# Fitting a nanobody to a VapC ribonuclease

How can one binder cover exposed hydrophobic side chains while also satisfying the positive and negative charges around them? That is the problem at this site on a VapC toxin family PIN domain ribonuclease from the Bacteroidota/Chlorobiota group, where helices and loops present all three kinds of surface.

Target sequence: MEEPMRRGFDTGYFVKYATGELSELHRQALRDLAVEDRRGVANGLVIYELKKLGYRGVLDMEDAEWLAEIVGDACEVDRYLSDSFLDEAARLSHGNDLSMADAMMLATALRHDADELYTTDHDLLAYEGPIEVVLV

Starting nanobody: EVQLVESGGGLVQPGRSLTLSCAASGFTSSPDVMGWYRQAPGKQRELVAAILLSRITYADSVKGRFTISRDNAKNSIYLQMNSLRPEDTALYYCAAESFSESPDDYWGQGTQVTVSS

Structure prediction before any mutation:
Amino acid sequence: MEEPMRRGFDTGYFVKYATGELSELHRQALRDLAVEDRRGVANGLVIYELKKLGYRGVLDMEDAEWLAEIVGDACEVDRYLSDSFLDEAARLSHGNDLSMADAMMLATALRHDADELYTTDHDLLAYEGPIEVVLV
Amino acid sequence: EVQLVESGGGLVQPGRSLTLSCAASGFTSSPDVMGWYRQAPGKQRELVAAILLSRITYADSVKGRFTISRDNAKNSIYLQMNSLRPEDTALYYCAAESFSESPDDYWGQGTQVTVSS
């Protein structure tokens, strides 16, 4: 029997989801979880970034808040910043030349034993650990 | 290092047109948002137009008069401003945002647009 696929998703994924810019394959990655009554994994920074788009006017604030609710419905949103998490994020940042935010998203995916991380950020392709980085 | 350099501002009469340009350099990957913001004296900075990934958003006050575009070959964005009004007078900034980046915002120095008789 195959173990269920665990998947992380970043802000870029959800923005492309909402704008209709995901391929069917990549959109299915989240939908497959929902069909199995399962949730993806997201870092709380996703919520921050979506709300910032709303306050900036880049998205209507109503749309930004609606999308943040979609994230909370579709994903376990991890907002926990333990010392061990921050240490791991710092190590990932240093070891892979990643920004703080990328390192925190990757650390979140690792904490939840994710198999895949769906992202729009090419910088994450530098990661060569157990998580498959899927560029969308 | 990342740089955004605006150009094309100036003094124009009401009803005339201007094109602003923003040349971007130093990015390792394309920003998720690129756009134009403006700030008039004594007012808060406000969005004028943005390209969010591939979708374009305009402030209501400029819809139908302003057009944002991107030229990937020149790594530049533009703002075509038609039918200019005195209330369009402001310092115009080019900005770029990238999700999951630090810093996640980059801003140019601004270019002044003044619409006056």

Every structure and outcome here comes from prediction and computed scoring, with no experimental confirmation. Numbering is sequential along each chain and follows no antibody scheme. Residues belong to the binder unless identified as the target's. Each mutant is built on the running best, initially the starting nanobody, and compared with it.

## D32G+E101D

Asp32 in CDR1 grazes target Thr120, while Glu101 in CDR3 lies near the like charges of target Asp102, Asp121 and Asp123. What happens when both are shortened?

Result: The modelled interface deteriorates sharply. No reliable pose emerges, so contacts cannot explain the loss, though aspartate keeps the negative charge at position 101.

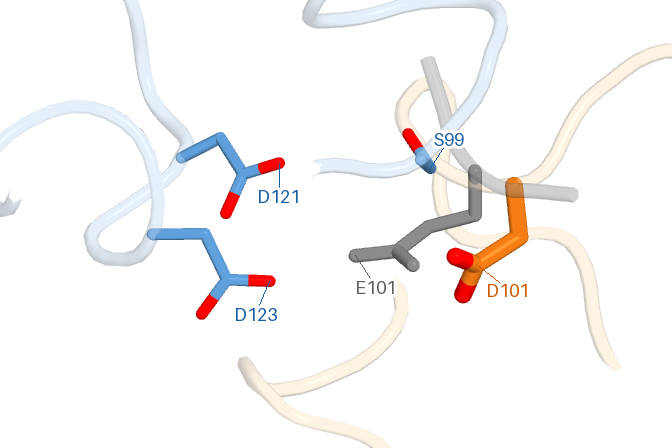
E101D beside target Ser99, Asp121 and Asp123; close-ups show the old side chain gray, the new one orange and target residues blue. Each close-up shows one of several predicted models, with close polar atoms joined by dashes; the text counts only contacts that most of the models share.

## D105Y

Asp105 in CDR3 forms salt bridges with target Lys52 and Arg56. How does tyrosine fare there?

Result: The mutant scores below the running best and cannot be placed with confidence. Losing a charge that complements two basic side chains is the likely cause.

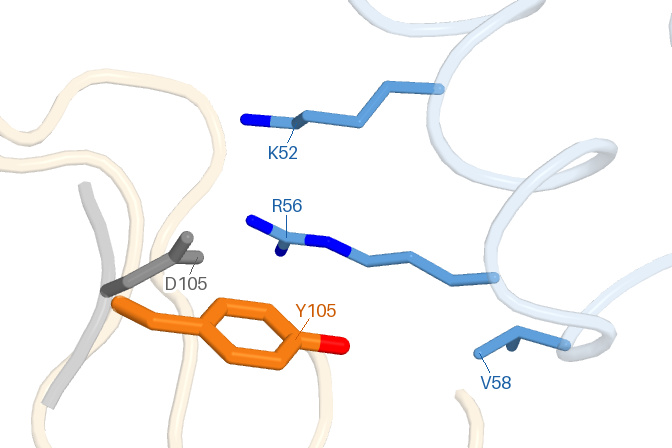
D105Y with target Lys52, Arg56 and Val58.

## T28Y+F99N

Thr28 brushes target Asp123, and Phe99 rests against target Thr11, Gly12, Val15 and Leu53. What follows from adding a ring to CDR1 and removing one from CDR3?

Result: Predicted affinity is far lower, and the binding pose is uncertain. Asparagine may be too short to cover the surface that phenylalanine reaches, but Tyr28 could also be responsible.

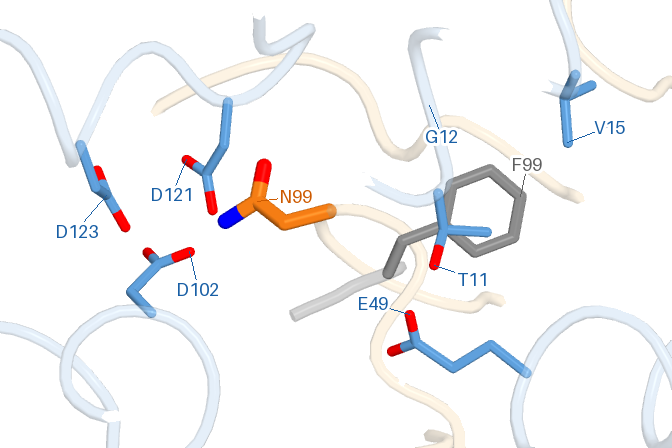
F99N, with the mutant laid onto the earlier pose, near target Thr11, Gly12, Val15 and Glu49.

## L53Y+S54E+E101T+P103F

In CDR2, Leu53 contacts target Val15 and Lys16, and Ser54 hydrogen-bonds to target Glu21. In CDR3, Glu101 faces the target's aspartates and Pro103 has no steady partner. What does changing all four do?

Result: The modelled interface improves, making this the running best. Tyr53 keeps leucine's contacts, Glu54 retains a backbone hydrogen bond to target Glu21 despite their like charges, and Phe103 reaches target Met100. Thr101 only skims target Ser99, while Ser100 trades a hydrogen bond to target Glu49 for one to target Asp121. Reduced repulsion at position 101 and new packing plausibly help, although no substitution is isolated.

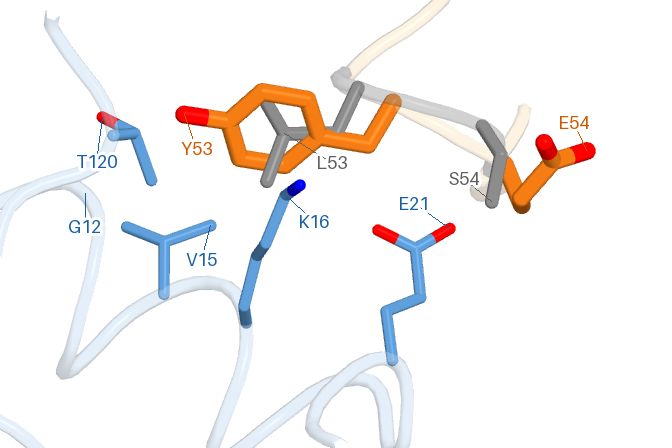
L53Y+S54E with target Gly12, Val15, Lys16, Glu21 and Thr120.

## R55K+F103W

Arg55 now forms a salt bridge with target Asp63, and Phe103 lies against target Met100. What is the effect of two conservative substitutions?

Result: The score is essentially unchanged, and neither is kept. Lys55 leans on target Thr19 and Leu59 in place of the salt bridge, while Trp103 finds no stable contact. Gains and losses may cancel.

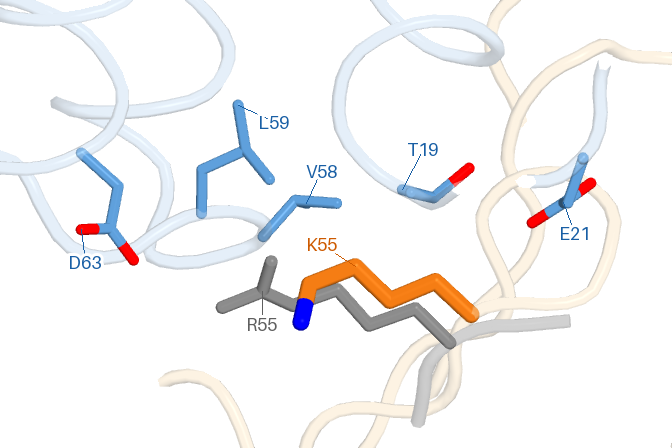
R55K with target Thr19, Leu59 and Asp63.

## T101S

Thr101 makes only glancing contact with target Ser99. What does removing its methyl group do?

Result: Predicted affinity stays about level, so threonine remains. Ser101 lightly touches target Ser99 and Ala101, suggesting that the methyl group contributes little.

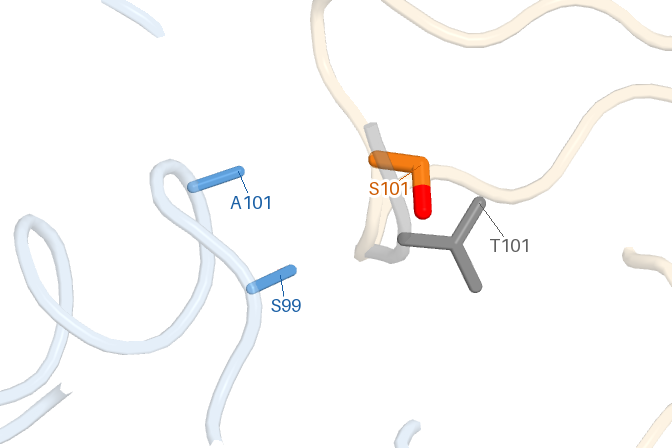
T101S with target Ser99 and Ala101.

## Y53L+E54L+F99M+S100V

Tyr53 meets target Val15 and Lys16, and Glu54 meets target Glu21. Phe99 covers the patch around target Thr11, while Ser100 hydrogen-bonds to target Ser99 and Asp121. How do four nonpolar, nonaromatic replacements compare?

Result: This mutant is far inferior by the score, with no dependable pose. Valine lacks serine's hydroxyl and two rings disappear, but the damage cannot be assigned to any one change.

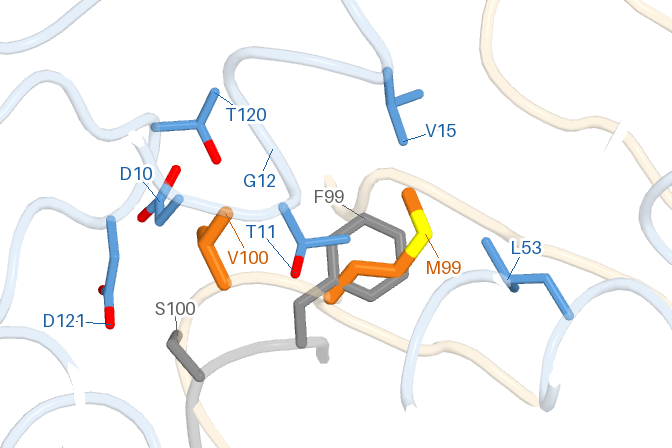
F99M+S100V with target Thr11, Gly12, Val15, Leu53 and Asp121.

## R55Y

Arg55 in CDR2 pairs with target Asp63. What happens when an aromatic ring replaces its charge?

Result: Predicted affinity is higher, and Tyr55 joins the running best. It lies against target Thr19 and Leu59, and its backbone hydrogen-bonds to target Glu21. Lysine reaches the same two packing partners without a net gain in R55K+F103W, so a broad, rigid ring may cover this surface more effectively.

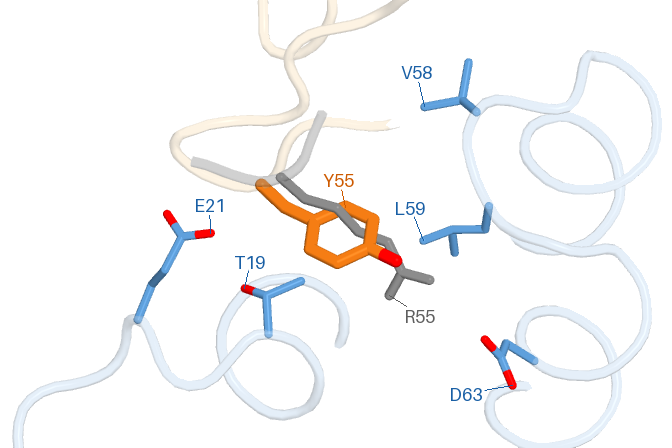
R55Y with target Thr19, Glu21, Val58, Leu59 and Asp63.

## T57N+E97G

Thr57 in CDR2 touches target Val58 and hydrogen-bonds to its backbone. Glu97 in CDR3 forms salt bridges with target Lys52 and Arg56. What do asparagine and glycine bring?

Result: The pair scores above the running best and is carried forward. Asn57 hydrogen-bonds to target Asp60 and the backbone of target Gly57. Gly97 has no steady contact, but Tyr37 gains a hydrogen bond to the backbone of target Arg56, and Phe103 leaves target Met100 and bonds through its own backbone to target Lys52. These rearrangements may outweigh the lost salt bridges.

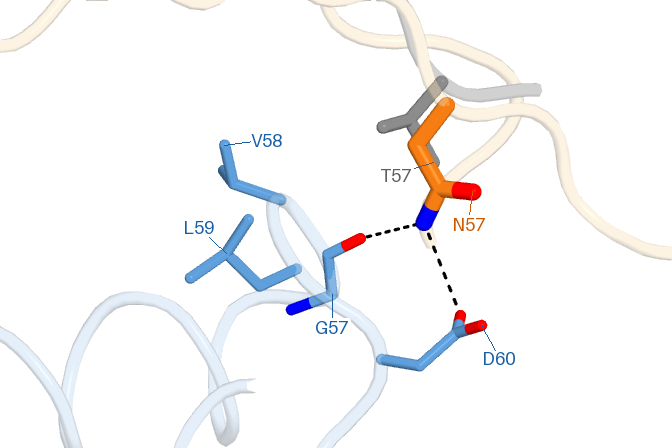
T57N with target Gly57, Val58, Leu59 and Asp60.

## N57D+S102K

Asn57 bonds to target Gly57 and Asp60, while Ser102 sits loosely among target Tyr48, Glu49, Lys52, Met100 and Ala101. What if both become charged?

Result: The modelled interface deteriorates greatly. Asp57 loses both hydrogen bonds, Lys102 meets target Met100, and Phe103 parts from target Lys52 and Leu53. Aspartate lacks asparagine's donor group and may repel target Asp60, while lysine may disturb CDR3.

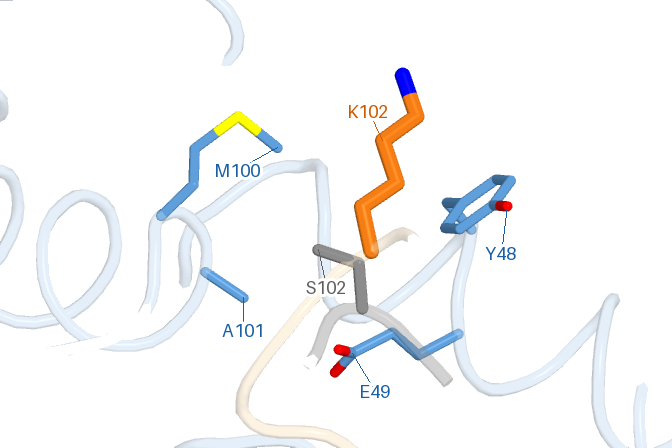
S102K with target Tyr48, Glu49, Met100 and Ala101.

## L52G

Leu52 in CDR2 nestles against target Val15, Leu53 and Val58. How does the design respond without this side chain?

Result: It scores far below the running best. Gly52 merely grazes target Glu21, and neighbouring Tyr53 loses contact with target Val15 and Thr120. Leucine probably both fills the hydrophobic patch and positions the loop, which glycine would make more flexible.

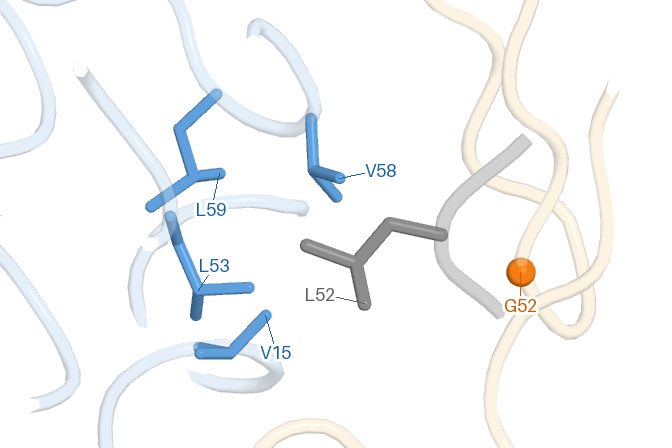
L52G with target Val15, Leu53, Val58 and Leu59.

## A50M+S102L

Ala50 contacts target Val58, and Ser102 lightly touches target Met100, Ala101 and nearby polar residues. What do larger hydrophobic side chains do here?

Result: Predicted affinity is much lower. Met50 still contacts target Val58, and Leu102 reaches target Leu45, Met100 and Ala101. These contacts do not explain the drop, although crowding is possible.

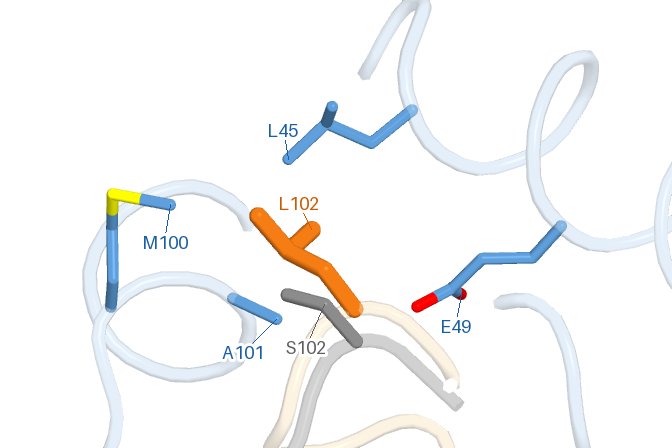
S102L with target Leu45, Glu49, Met100 and Ala101.

## S29K+F99K

Ser29 in CDR1 has no steady partner, whereas Phe99 touches target Thr11, Gly12, Glu49 and Leu53. How does lysine at both positions compare?

Result: The mutant is superior by the score and becomes the running best. Lys29 forms a salt bridge with target Asp121, and Lys99 keeps contact with target Thr11 and Gly12. Tyr55 also gains contacts with target Val58 and Asp60. Positive charge plausibly suits the nearby acidic surface, and lysine's long hydrocarbon stem can still pack, but neither substitution can be credited alone.

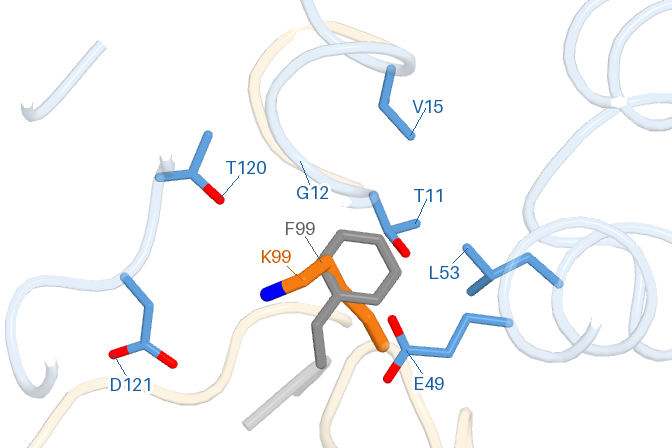
F99K with target Thr11, Gly12, Glu49 and Asp121.

## N57T+K99F

Asn57 hydrogen-bonds to the backbone of target Gly57, and Lys99 rests on target Thr11 and Gly12. What if both revert while Lys29 stays?

Result: The modelled interface deteriorates. Thr57 bonds to the backbone of target Val58 and Phe99 regains broad packing, but the pose shifts and Tyr55 loses hydrogen bonds to target Asp60 and Asp63. Extra contact in one place apparently comes at a cost elsewhere.

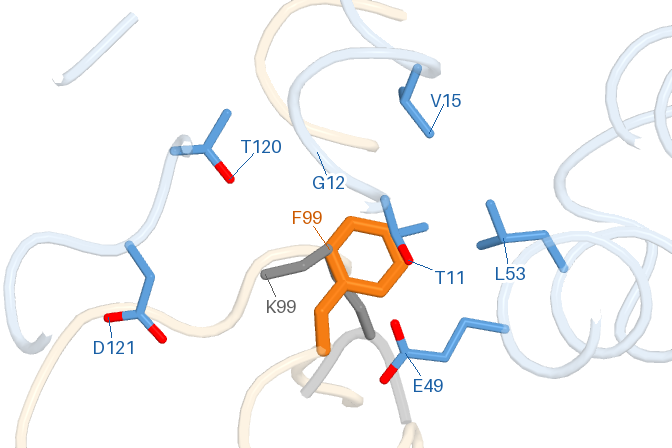
K99F with target Thr11, Gly12, Val15, Glu49 and Leu53.

## Y53D+E54R

Tyr53 covers target Gly12, Val15 and Lys16 and hydrogen-bonds to target Thr120. Glu54 bonds through its backbone to the similarly charged target Glu21. What do aspartate and arginine change?

Result: Predicted affinity is far lower. Both new residues make only faint contact, with no salt bridge to target Lys16 or Glu21, and Lys29 loses its own bridge. Losing the ring may unseat the loop, which would leave the opposite charges poorly placed to pair.

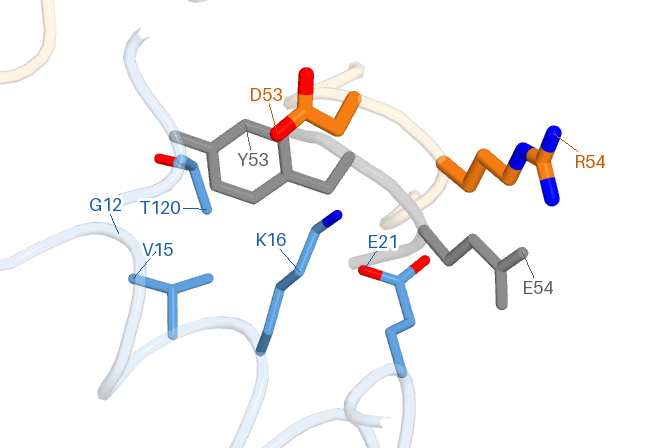
Y53D+E54R with target Gly12, Val15, Lys16, Glu21 and Thr120.

## D104S

Asp104 in CDR3 forms salt bridges with target Lys52 and Arg56. How does a neutral serine fare?

Result: By the score, the mutant is inferior. Ser104 only brushes target Arg56, and Tyr37 loses its hydrogen bond to that residue. The carboxylate probably holds the basic pair in place for its neighbours as well as attracting it.

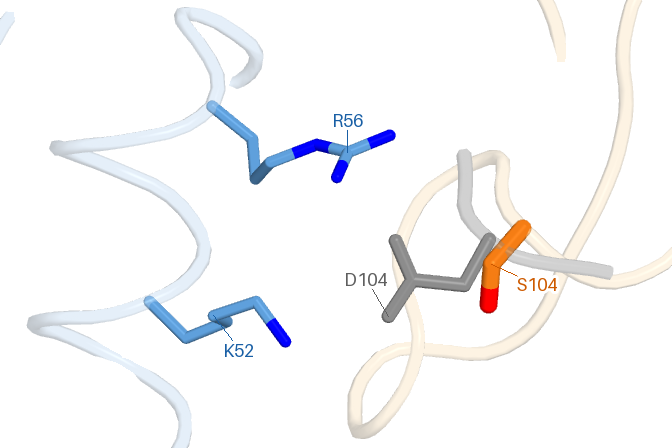
D104S with target Lys52 and Arg56.

## S102D+F103W

Ser102 now lies against target Lys52 and Arg56, and Phe103 against target Val58. What comes of adding an acid and enlarging the ring?

Result: The mutant scores below the running best. Asp102 gains a salt bridge with target Lys52, but Asp104 loses its bridge to that lysine, and Trp103 makes no lasting contact. The acids may compete for one partner, or the larger ring may fit poorly.

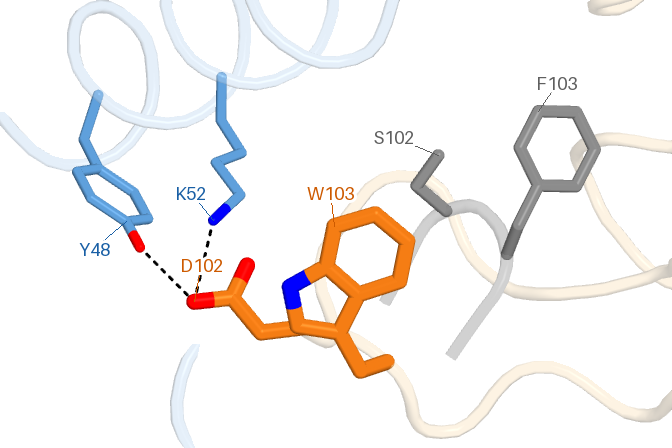
S102D+F103W, with the old binder laid onto the new pose, beside target Tyr48 and Lys52.

## The resulting design and what the predictions favor

The overall best is the design reached with S29K+F99K. It scores far above the start, and its interface is confidently predicted. In full, it carries S29K+L53Y+S54E+R55Y+T57N+E97G+F99K+E101T+P103F.

Final sequence: EVQLVESGGGLVQPGRSLTLSCAASGFTKSPDVMGWYRQAPGKQRELVAAILYEYINYADSVKGRFTISRDNAKNSIYLQMNSLRPEDTALYYCAAGSKSTSFDDYWGQGTQVTVSS

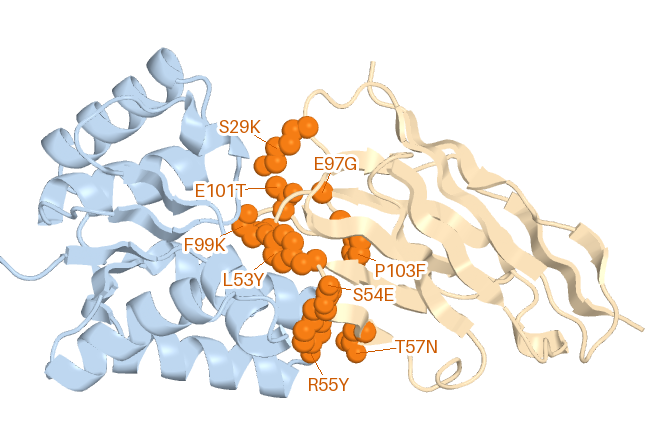
The whole final complex, with the target pale blue, the binder pale orange and side chains that differ from the start as orange spheres.

The predictions favor a hydrophobic centre over target Val15, Leu53 and Val58, supplied by Leu52 with support from Val33, Ala50 and Phe103. Beside it, they favor side chains that both pack and hydrogen-bond: Tyr53 toward target Val15 and Thr120, and Tyr55 toward target Thr19, Leu59 and Asp63. Asn57 offers a donor to the target's loop backbone. Single substitutions support Leu52 and Tyr55, whereas the rest is inferred from contacts or combined changes.

The favored charge depends on location. Target Lys52 and Arg56 suit aspartate at position 104, and Asp105 is also favored in the starting design, although its salt bridges do not appear in the final interface. Toward the acidic region around target Asp121, the best combination has Lys29, Lys99 and a small neutral residue at position 101.

The predictions argue against removing the side chain of Leu52 or neutralizing Asp104 or Asp105. More tentatively, since these changes come in combination, they disfavor aspartate at position 53 or 57, a short polar residue at 99, bulk at 50, and bulky or charged replacements for Ser102.